# Shaping an antibody against the helices of an HPt domain

The target is a histidine-containing phosphotransfer (HPt) domain protein from Candidatus Marinimicrobia. The site is a helical surface where acidic and basic side chains mingle with hydrophobic patches. All structures and outcomes here are model predictions, untested by experiment.

Target sequence: MTEDYLNDPEFIIIRREYLDDLRAKAPENLASAQAGNFEPVRTFGHNLKGNGTSFGFQRISELGADIEKAAIEGAQDILLDRLPKLIEFLGEVTL

Starting antibody Fv: VH: EVQLVESGGGLVQPGGSLRLSCAASEFDIETVSISWVRQAPGKGLEWVSVITFLGSTSYADSVKGRFTISRDNSKNTLYLQMNSLRAEDTGVYYCARGNGFYFRYWGQGTLVTVSS VL: DIQMTQSPSSLSASVGDRVTITCQASQDVSHYFNWYQQKPGKAPKLLIFDEDPSQTGVPSRFSASGSGTDFTFTISSLQPEDIATYYCHQDHGSRPTFGQGTRLEIK

Predicted starting complex, target first:
């Protein structure tokens, strides 16, 4: 399938819901990373990695892979760089 | 459309001070990270400083201790206070909004000349 | 800091020529890499290669490739409006840095 299915009106609605869900969850995961609680951040990263591209957002999958790896490794400094990047990207995207 | 407009540039002697402003429109500056990026005449781009949407600040080594980035959310304006200016600080200063990957939105720049 | 080294520093080519600019990072910058075009007297402009229906992308003659440390920007058939200085840029996590620029001119 080409990128044309991403612009299908029914799929655009689903893509908006995906983005809205992430906009709600990303700040919670940033707070968890700030507090040193990496388990939910690992799960969040895993899901971003697995589904971002399917919703047409390669950047989300790329960030997800980095977030998952950093959470597994306990690399808090990386999480405190990548989660803000995600939040700002989500603020820029409009459908 | 998103707009960024710099002002406050000018001619100043070495050791002097200058405050740059960047007025933002069509978005709230408290919701994003915004940087200053400068360009010496005939030279390339150099990142100078950022204030993040969380309010934290960071500086290039070449300006640390001399420059202070700040914002006034009620005026939707970013500032760069530049103290102890040197000839090598001469250049065009841009404010640029980015998402940590790239700088998508740029102002048109304001020229700072540090000369005896 | 991560150094970004561009080649060449300047380039003169004819309309219709294929133009290639390279950039090398001193460390792996993964996917956190971009190109900018700056015309004289203007602010830099981010070059967007991703297909985003809400955004105006680059002309089809522009392409970019690479990841990690070695990156390439290509103009397949140079046009007069492509005259500019081109910068590579990384924002991998600590301090963003730019290459020194490549000034592109028409013969």
């Amino acid at each position: 399938m080409t990128e044309d299915y991403l612009n299908d009106p029914e799929f655009i609605i689903i893509r908006r819901e995906y983005l809205d869900d992430l906009r709600a969850k990303a700040p919670e995961n940033l707070a968890s990373a700030q507090a040193g609680n990496f388990e939910p951040v690992r799960t969040f990263g895993h899901n971003l990695k697995g589904n971002g591209t399917s919703f047409g957002f390669q950047r989300i999958s790329e960030l997800g892979a980095d977030i998952e790896k950093a959470a597994i490794e306990g690399a808090q400094d990386i999480l405190l760089d990548r989660l803000p990047k995600l939040i700002e990207f989500l603020g820029e995207v409009t459908l | 459309e998103v707009q960024l407009v710099e002002s406050g540039g000018g001619l100043v002697q070495p050791g002097g001070s200058l405050r740059l402003s960047c007025a933002a429109s069509e978005f709230d500056i408290e919701t994003v990270s915004i940087s200053w990026v400068r360009q010496a005449p005939g030279k390339g781009l150099e990142w100078v400083s950022v204030i993040t949407f969380l309010g934290s600040t960071s500086y290039a080594d070449s300006v640390k201790g001399r420059f202070t980035i700040s914002r006034d959310n009620s005026k939707n304006t970013l500032y760069l206070q530049m103290n102890s200016l040197r000839a090598e600080d001469t250049g065009v200063y841009y404010c640029a909004r980015g998402n940590g990957f790239y700088f998508r939105y740029w102002g048109q720049g304001t020229l700072v000349t540090v000369s005896s | 800091d991560i150094q970004m080294t561009q080649s060449p520093s300047s380039l003169s080519a004819s309309v219709g020529d294929r133009v290639t600019i390279t950039c090398q990072a001193s460390q792996d910058v993964s996917h956190y890499f971009n190109w900018y075009q700056q015309k004289p007297g203007k602010a830099p402009k981010l070059l967007i290669f991703d297909e985003d229906p809400s955004q105006t992308g680059v002309p089809s003659r522009f392409s970019a490739s690479g990841s990690g440390t070695d990156f390439t920007f290509t103009i397949s058939s140079l046009q007069p409006e492509d005259i500019a200085t081109y910068y590579c840029h990384q924002d991998h996590g600590s301090r963003p840095t730019f290459g020194q620029g490549t000034r592109l001119e028409i013969k």

Numbering runs sequentially along each chain, and residues marked heavy-chain or light-chain are the antibody's. Each variant is built on and compared with the working design, the best so far.

## CDR-H2 and CDR-L1

Is the variant with heavy-chain Thr52 to Arg and Leu54 to Gly predicted to bind better, worse or the same? Better, and both replacements stay. In CDR-H2, Thr52 has no steady contact, whereas Arg reaches the target's Pro84 and forms a salt bridge with Asp81. Gly54 trades packing on the target's Leu30 for a backbone hydrogen bond to Gln34. Either change could be responsible.

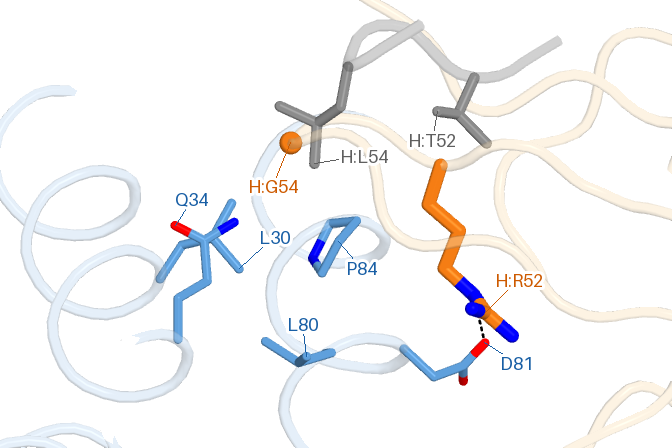
Heavy-chain Thr52 to Arg and Leu54 to Gly near target Leu30, Gln34, Asp81 and Pro84, with old side chains gray, new ones orange and target residues blue. Each close-up shows one of several predicted models, with close polar atoms joined by dashes; only those that persist from model to model count as bonds in the text.

Is predicted binding worse or better with light-chain His31 to Asn? Better, so Asn joins the working design. This CDR-L1 residue keeps histidine's packing and hydrogen bond with the target's Glu62 and adds a backbone hydrogen bond to Arg59. The smaller amide may fit more easily, although neighboring light-chain Tyr32 loses some contact.

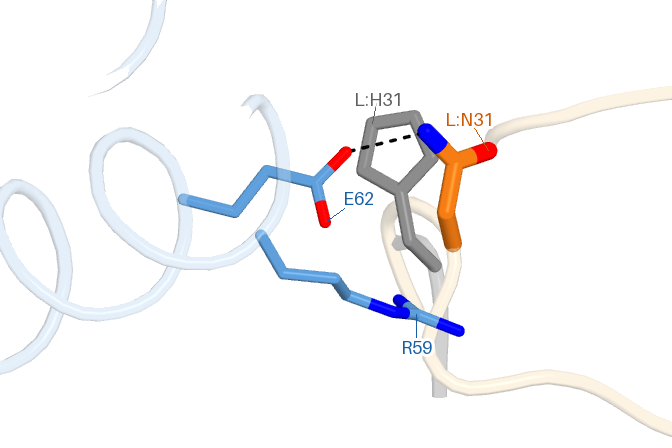
Light-chain His31 to Asn beside target Arg59 and Glu62.

Does light-chain Tyr32 to Arg sacrifice predicted binding strength? Yes, severely, and no reliable pose emerges. The tyrosine lies against the target's Leu63, Arg82 and Lys85 and hydrogen-bonds to Asp66. Arginine probably suffers from losing the ring and bringing positive charge near two basic residues.

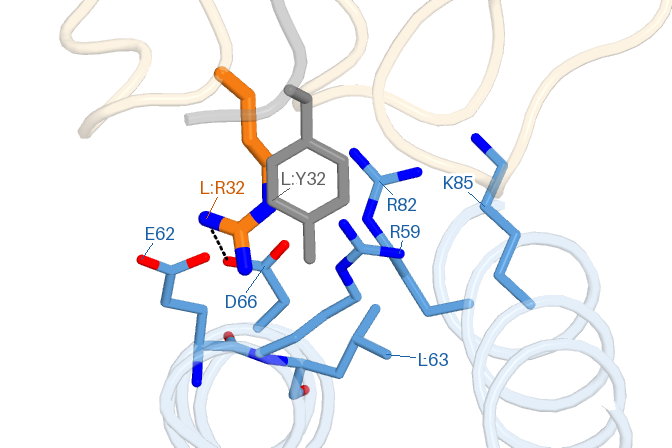
Light-chain Tyr32 to Arg among target Leu63, Asp66, Arg82 and Lys85.

## Around the target's Asp81 and Glu88

Is predicted binding lost with heavy-chain Ser33 to His? Yes, it declines sharply. In CDR-H1, the serine hydrogen-bonds to the target's Glu88 through both backbone and side chain. With histidine the complex cannot be placed confidently, which suggests little room for a ring.

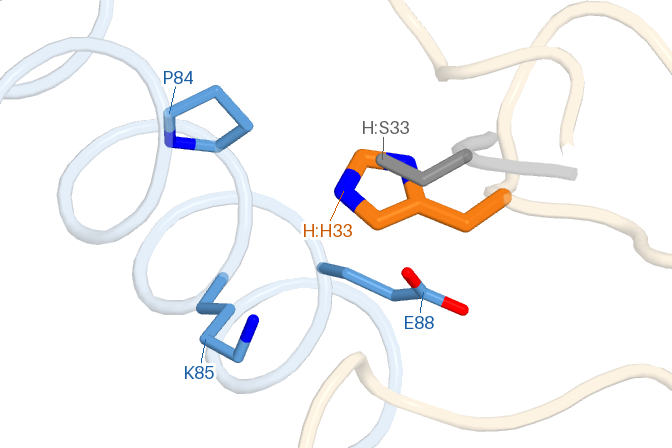
Heavy-chain Ser33 to His near target Pro84, Lys85 and Glu88.

How does the variant with heavy-chain Arg52 to Gly and light-chain Gly93 to Tyr compare in predicted binding? It is far worse. In CDR-L3, Gly93 only grazes the target, while Tyr rests on the target's Ile78. But Gly52 gives up the Asp81 salt bridge and Pro84 packing, and nearby CDR-H2 contacts disappear too. Those losses are a plausible cause, though neither replacement is isolated.

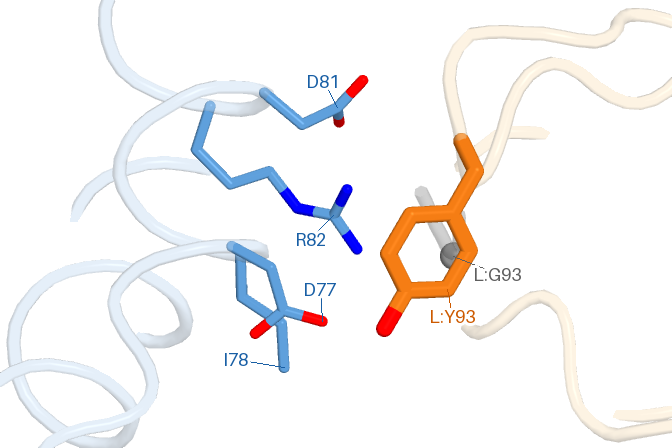
Light-chain Gly93 to Tyr near target Asp77, Ile78, Asp81 and Arg82.

Is predicted binding worse or better with heavy-chain Phe53 to Ile and light-chain Asn31 to Ser? Better, and both carry forward. Phe53 touches the target's Leu30 and Ile87, while the branched isoleucine settles against Pro84, Ile87 and Glu88, perhaps fitting that helix more closely. Ser31 exchanges packing on the target's Glu62 for another hydrogen bond to Arg59. The credit cannot be divided.

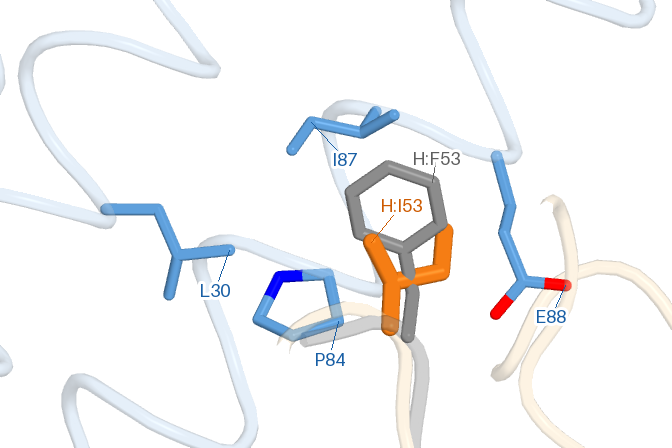
Heavy-chain Phe53 to Ile among target Leu30, Pro84, Ile87 and Glu88.

Do heavy-chain Ser33 to Lys and Asn99 to Tyr sacrifice predicted strength? Yes, a great deal, leaving no trustworthy pose. Ser33 normally hydrogen-bonds to the target's Glu88, and Asn99, in CDR-H3, to Glu92. Lysine complements the local charge, but either larger side chain may crowd these close polar contacts.

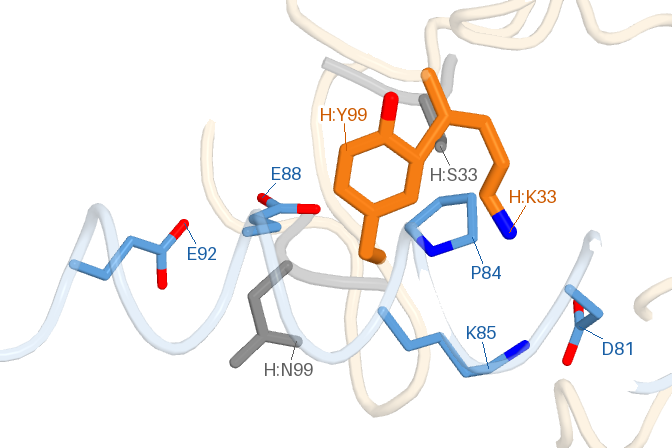
Heavy-chain Ser33 to Lys and Asn99 to Tyr near target Glu88 and Glu92.

Is predicted binding lost with heavy-chain Arg52 to Gly and light-chain Tyr32 to Ser? Yes, it falls steeply, and the antibody docks differently. The arginine's hold on the target's Asp81 and Pro84 goes, as does the tyrosine's on Leu63, Asp66 and Lys85. The small substitutes merely brush other target residues, suggesting that the pair helps fix the orientation.

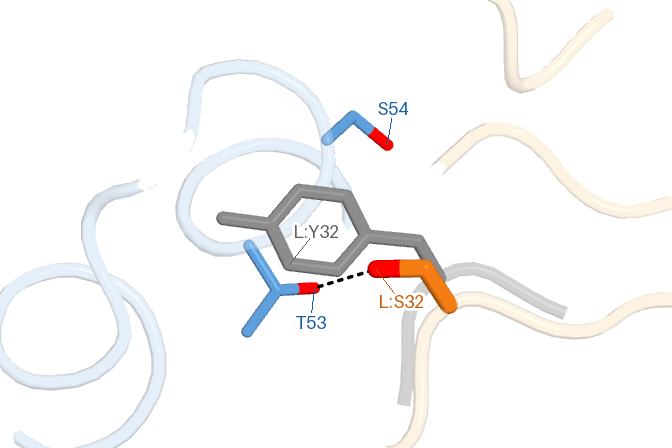
Light-chain Tyr32 to Ser near target Thr53 and Ser54, with the earlier binder superimposed on the variant's pose.

Is the heavy-chain Arg52 to Lys variant predicted to bind better, worse or the same? Far worse. Lysine keeps both the salt bridge to the target's Asp81 and the packing on Pro84, so the contacts do not explain the drop. Arginine's broad, flat guanidinium group may offer something beyond charge.

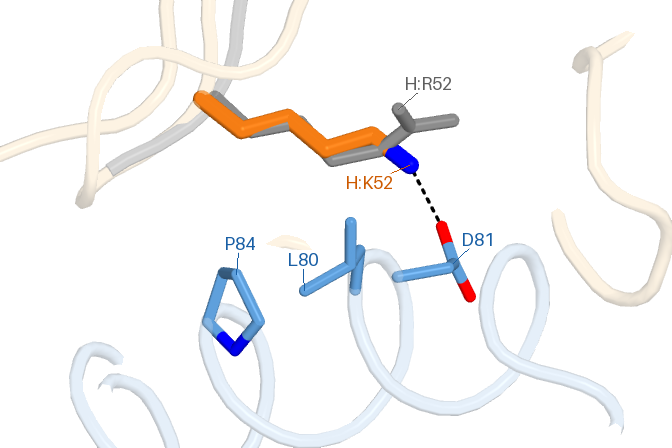
Heavy-chain Arg52 to Lys beside target Leu80, Asp81 and Pro84.

Is predicted binding worse or better with heavy-chain Ser33 to Val and light-chain Gly93 to Tyr? Much worse. Valine touches the target's Pro84 and keeps the backbone bond to Glu88, but lacks serine's hydrogen-bonding hydroxyl. Tyr93 adds contacts with the target's Asp77 and Ile78, while heavy-chain Asn99 loses its bond to Glu92. The new packing apparently cannot compensate, and either replacement may be at fault.

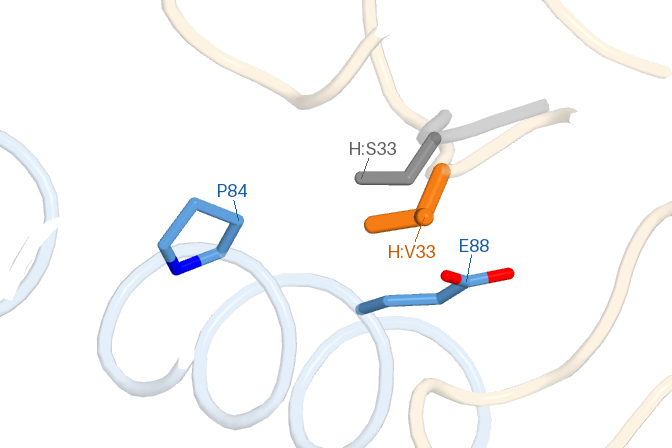
Heavy-chain Ser33 to Val beside target Pro84 and Glu88.

## The heavy-chain loops and their light-chain neighbors

Do heavy-chain Ser56 to Val and Gly100 to Ala sacrifice predicted strength? Yes, heavily. In CDR-H2, Val56 retains serine's contact with the target's Leu80 and adds Gln34. In CDR-H3, Ala100 leans on the target's Glu88 but loses glycine's backbone hydrogen bond to Lys85. The pairing leaves the cause unresolved.

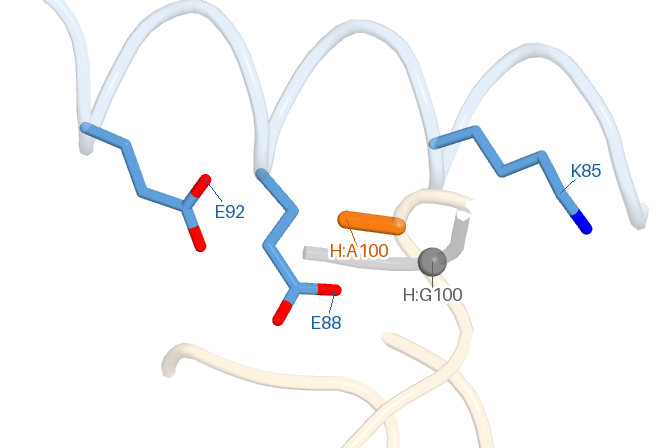
Heavy-chain Gly100 to Ala near target Lys85, Glu88 and Glu92.

Is predicted binding lost with heavy-chain Val32 to Ile and light-chain Tyr32 to Ser? Yes, it drops a long way. In CDR-H1, isoleucine turns a glancing touch on the target's Glu88 into packing. Serine, however, loses the tyrosine's contacts with the target's Leu63, Asp66 and Lys85. The missing ring is the likelier cause, since every variant without it fares badly.

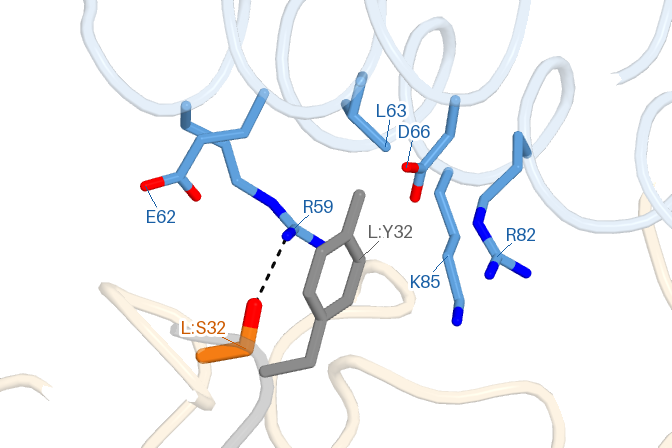
Light-chain Tyr32 to Ser near target Leu63, Asp66, Arg82 and Lys85.

Is the light-chain Gly93 to Ile variant predicted to bind better, worse or the same? Worse. Like glycine, isoleucine hardly reaches the target's Arg82, and light-chain Tyr32 stops packing against Lys85. CDR-L3 may depend on glycine's backbone freedom here.

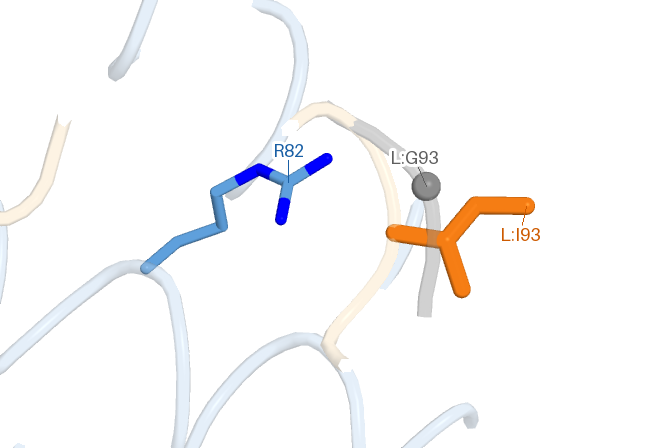
Light-chain Gly93 to Ile near target Arg82.

Is predicted binding worse or better with heavy-chain Gly98 to Asn and Gly100 to Ala, plus light-chain Ser31 to Asn? Better, and all three are kept. In CDR-H3, position 98 only skims the target either way. Ala100 exchanges the backbone bond to the target's Lys85 for one to Glu88 and packs on Phe89. Asn31 regains packing on the target's Glu62 but drops one bond to Arg59. No single replacement can claim the gain, and alanine's earlier showing suggests that its value depends on the accompanying changes.

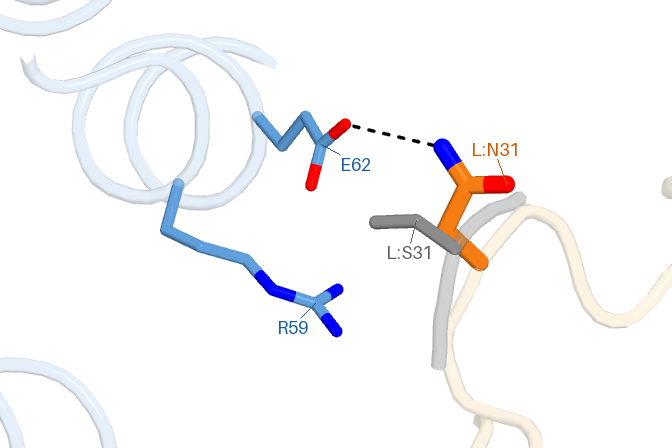
Light-chain Ser31 to Asn beside target Arg59 and Glu62.

Does heavy-chain Ile53 to Ser sacrifice predicted strength? Yes, by a wide margin. Isoleucine covers the target's Pro84, Ile87 and Glu88, whereas serine makes only faint contact. It is probably too small and polar for this largely hydrophobic patch.

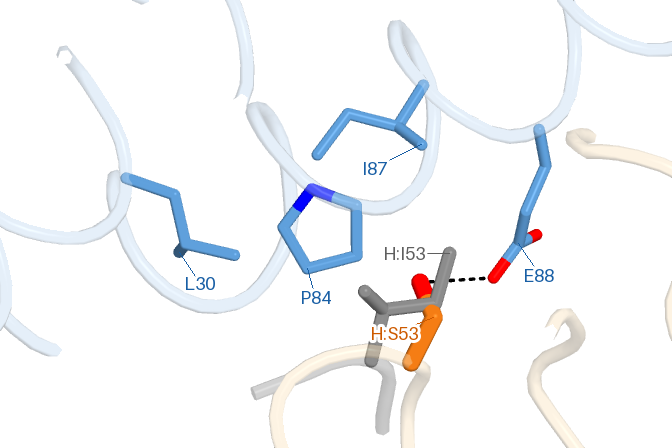
Heavy-chain Ile53 to Ser near target Leu30, Pro84, Ile87 and Glu88.

## The whole interface

The best design differs from the start by heavy-chain Arg52, Ile53, Gly54, Asn98 and Ala100 and light-chain Asn31. It is predicted to bind far better, with a confidently modelled interface.

Final sequence: VH: EVQLVESGGGLVQPGGSLRLSCAASEFDIETVSISWVRQAPGKGLEWVSVIRIGGSTSYADSVKGRFTISRDNSKNTLYLQMNSLRAEDTGVYYCARNNAFYFRYWGQGTLVTVSS VL: DIQMTQSPSSLSASVGDRVTITCQASQDVSNYFNWYQQKPGKAPKLLIFDEDPSQTGVPSRFSASGSGTDFTFTISSLQPEDIATYYCHQDHGSRPTFGQGTRLEIK

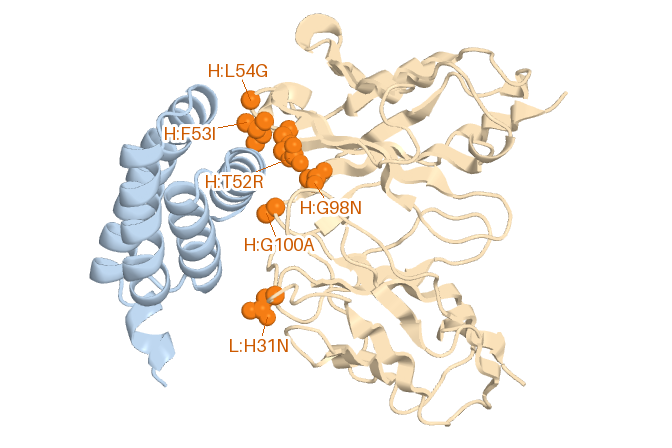
The final complex, with the target pale blue, the binder pale orange and side chains that differ from the start as orange spheres.

The predictions favor four anchors. Heavy-chain Ser33 offers a small hydroxyl to the target's Glu88, heavy-chain Arg52 pairs with Asp81, and heavy-chain Ile53 lays a hydrophobic side chain over Pro84 and Ile87. Light-chain Tyr32 supplies a ring for the target's Leu63 and Lys85 and a hydroxyl for Asp66.

Around them, the models favor compact polar residues at light-chain 31 and heavy-chain 99, facing the target's Glu62 and Glu92. Heavy-chain Gly54 and Ala100 contribute backbone hydrogen bonds, though both arrive with other replacements.

The predictions argue against bulk at heavy-chain 33 or light-chain 93, lysine or glycine at heavy-chain 52, a small polar residue at heavy-chain 53, and removal of the light-chain Tyr32 ring. On this surface, matching charge or adding contacts appears to help only when the side chain also fits.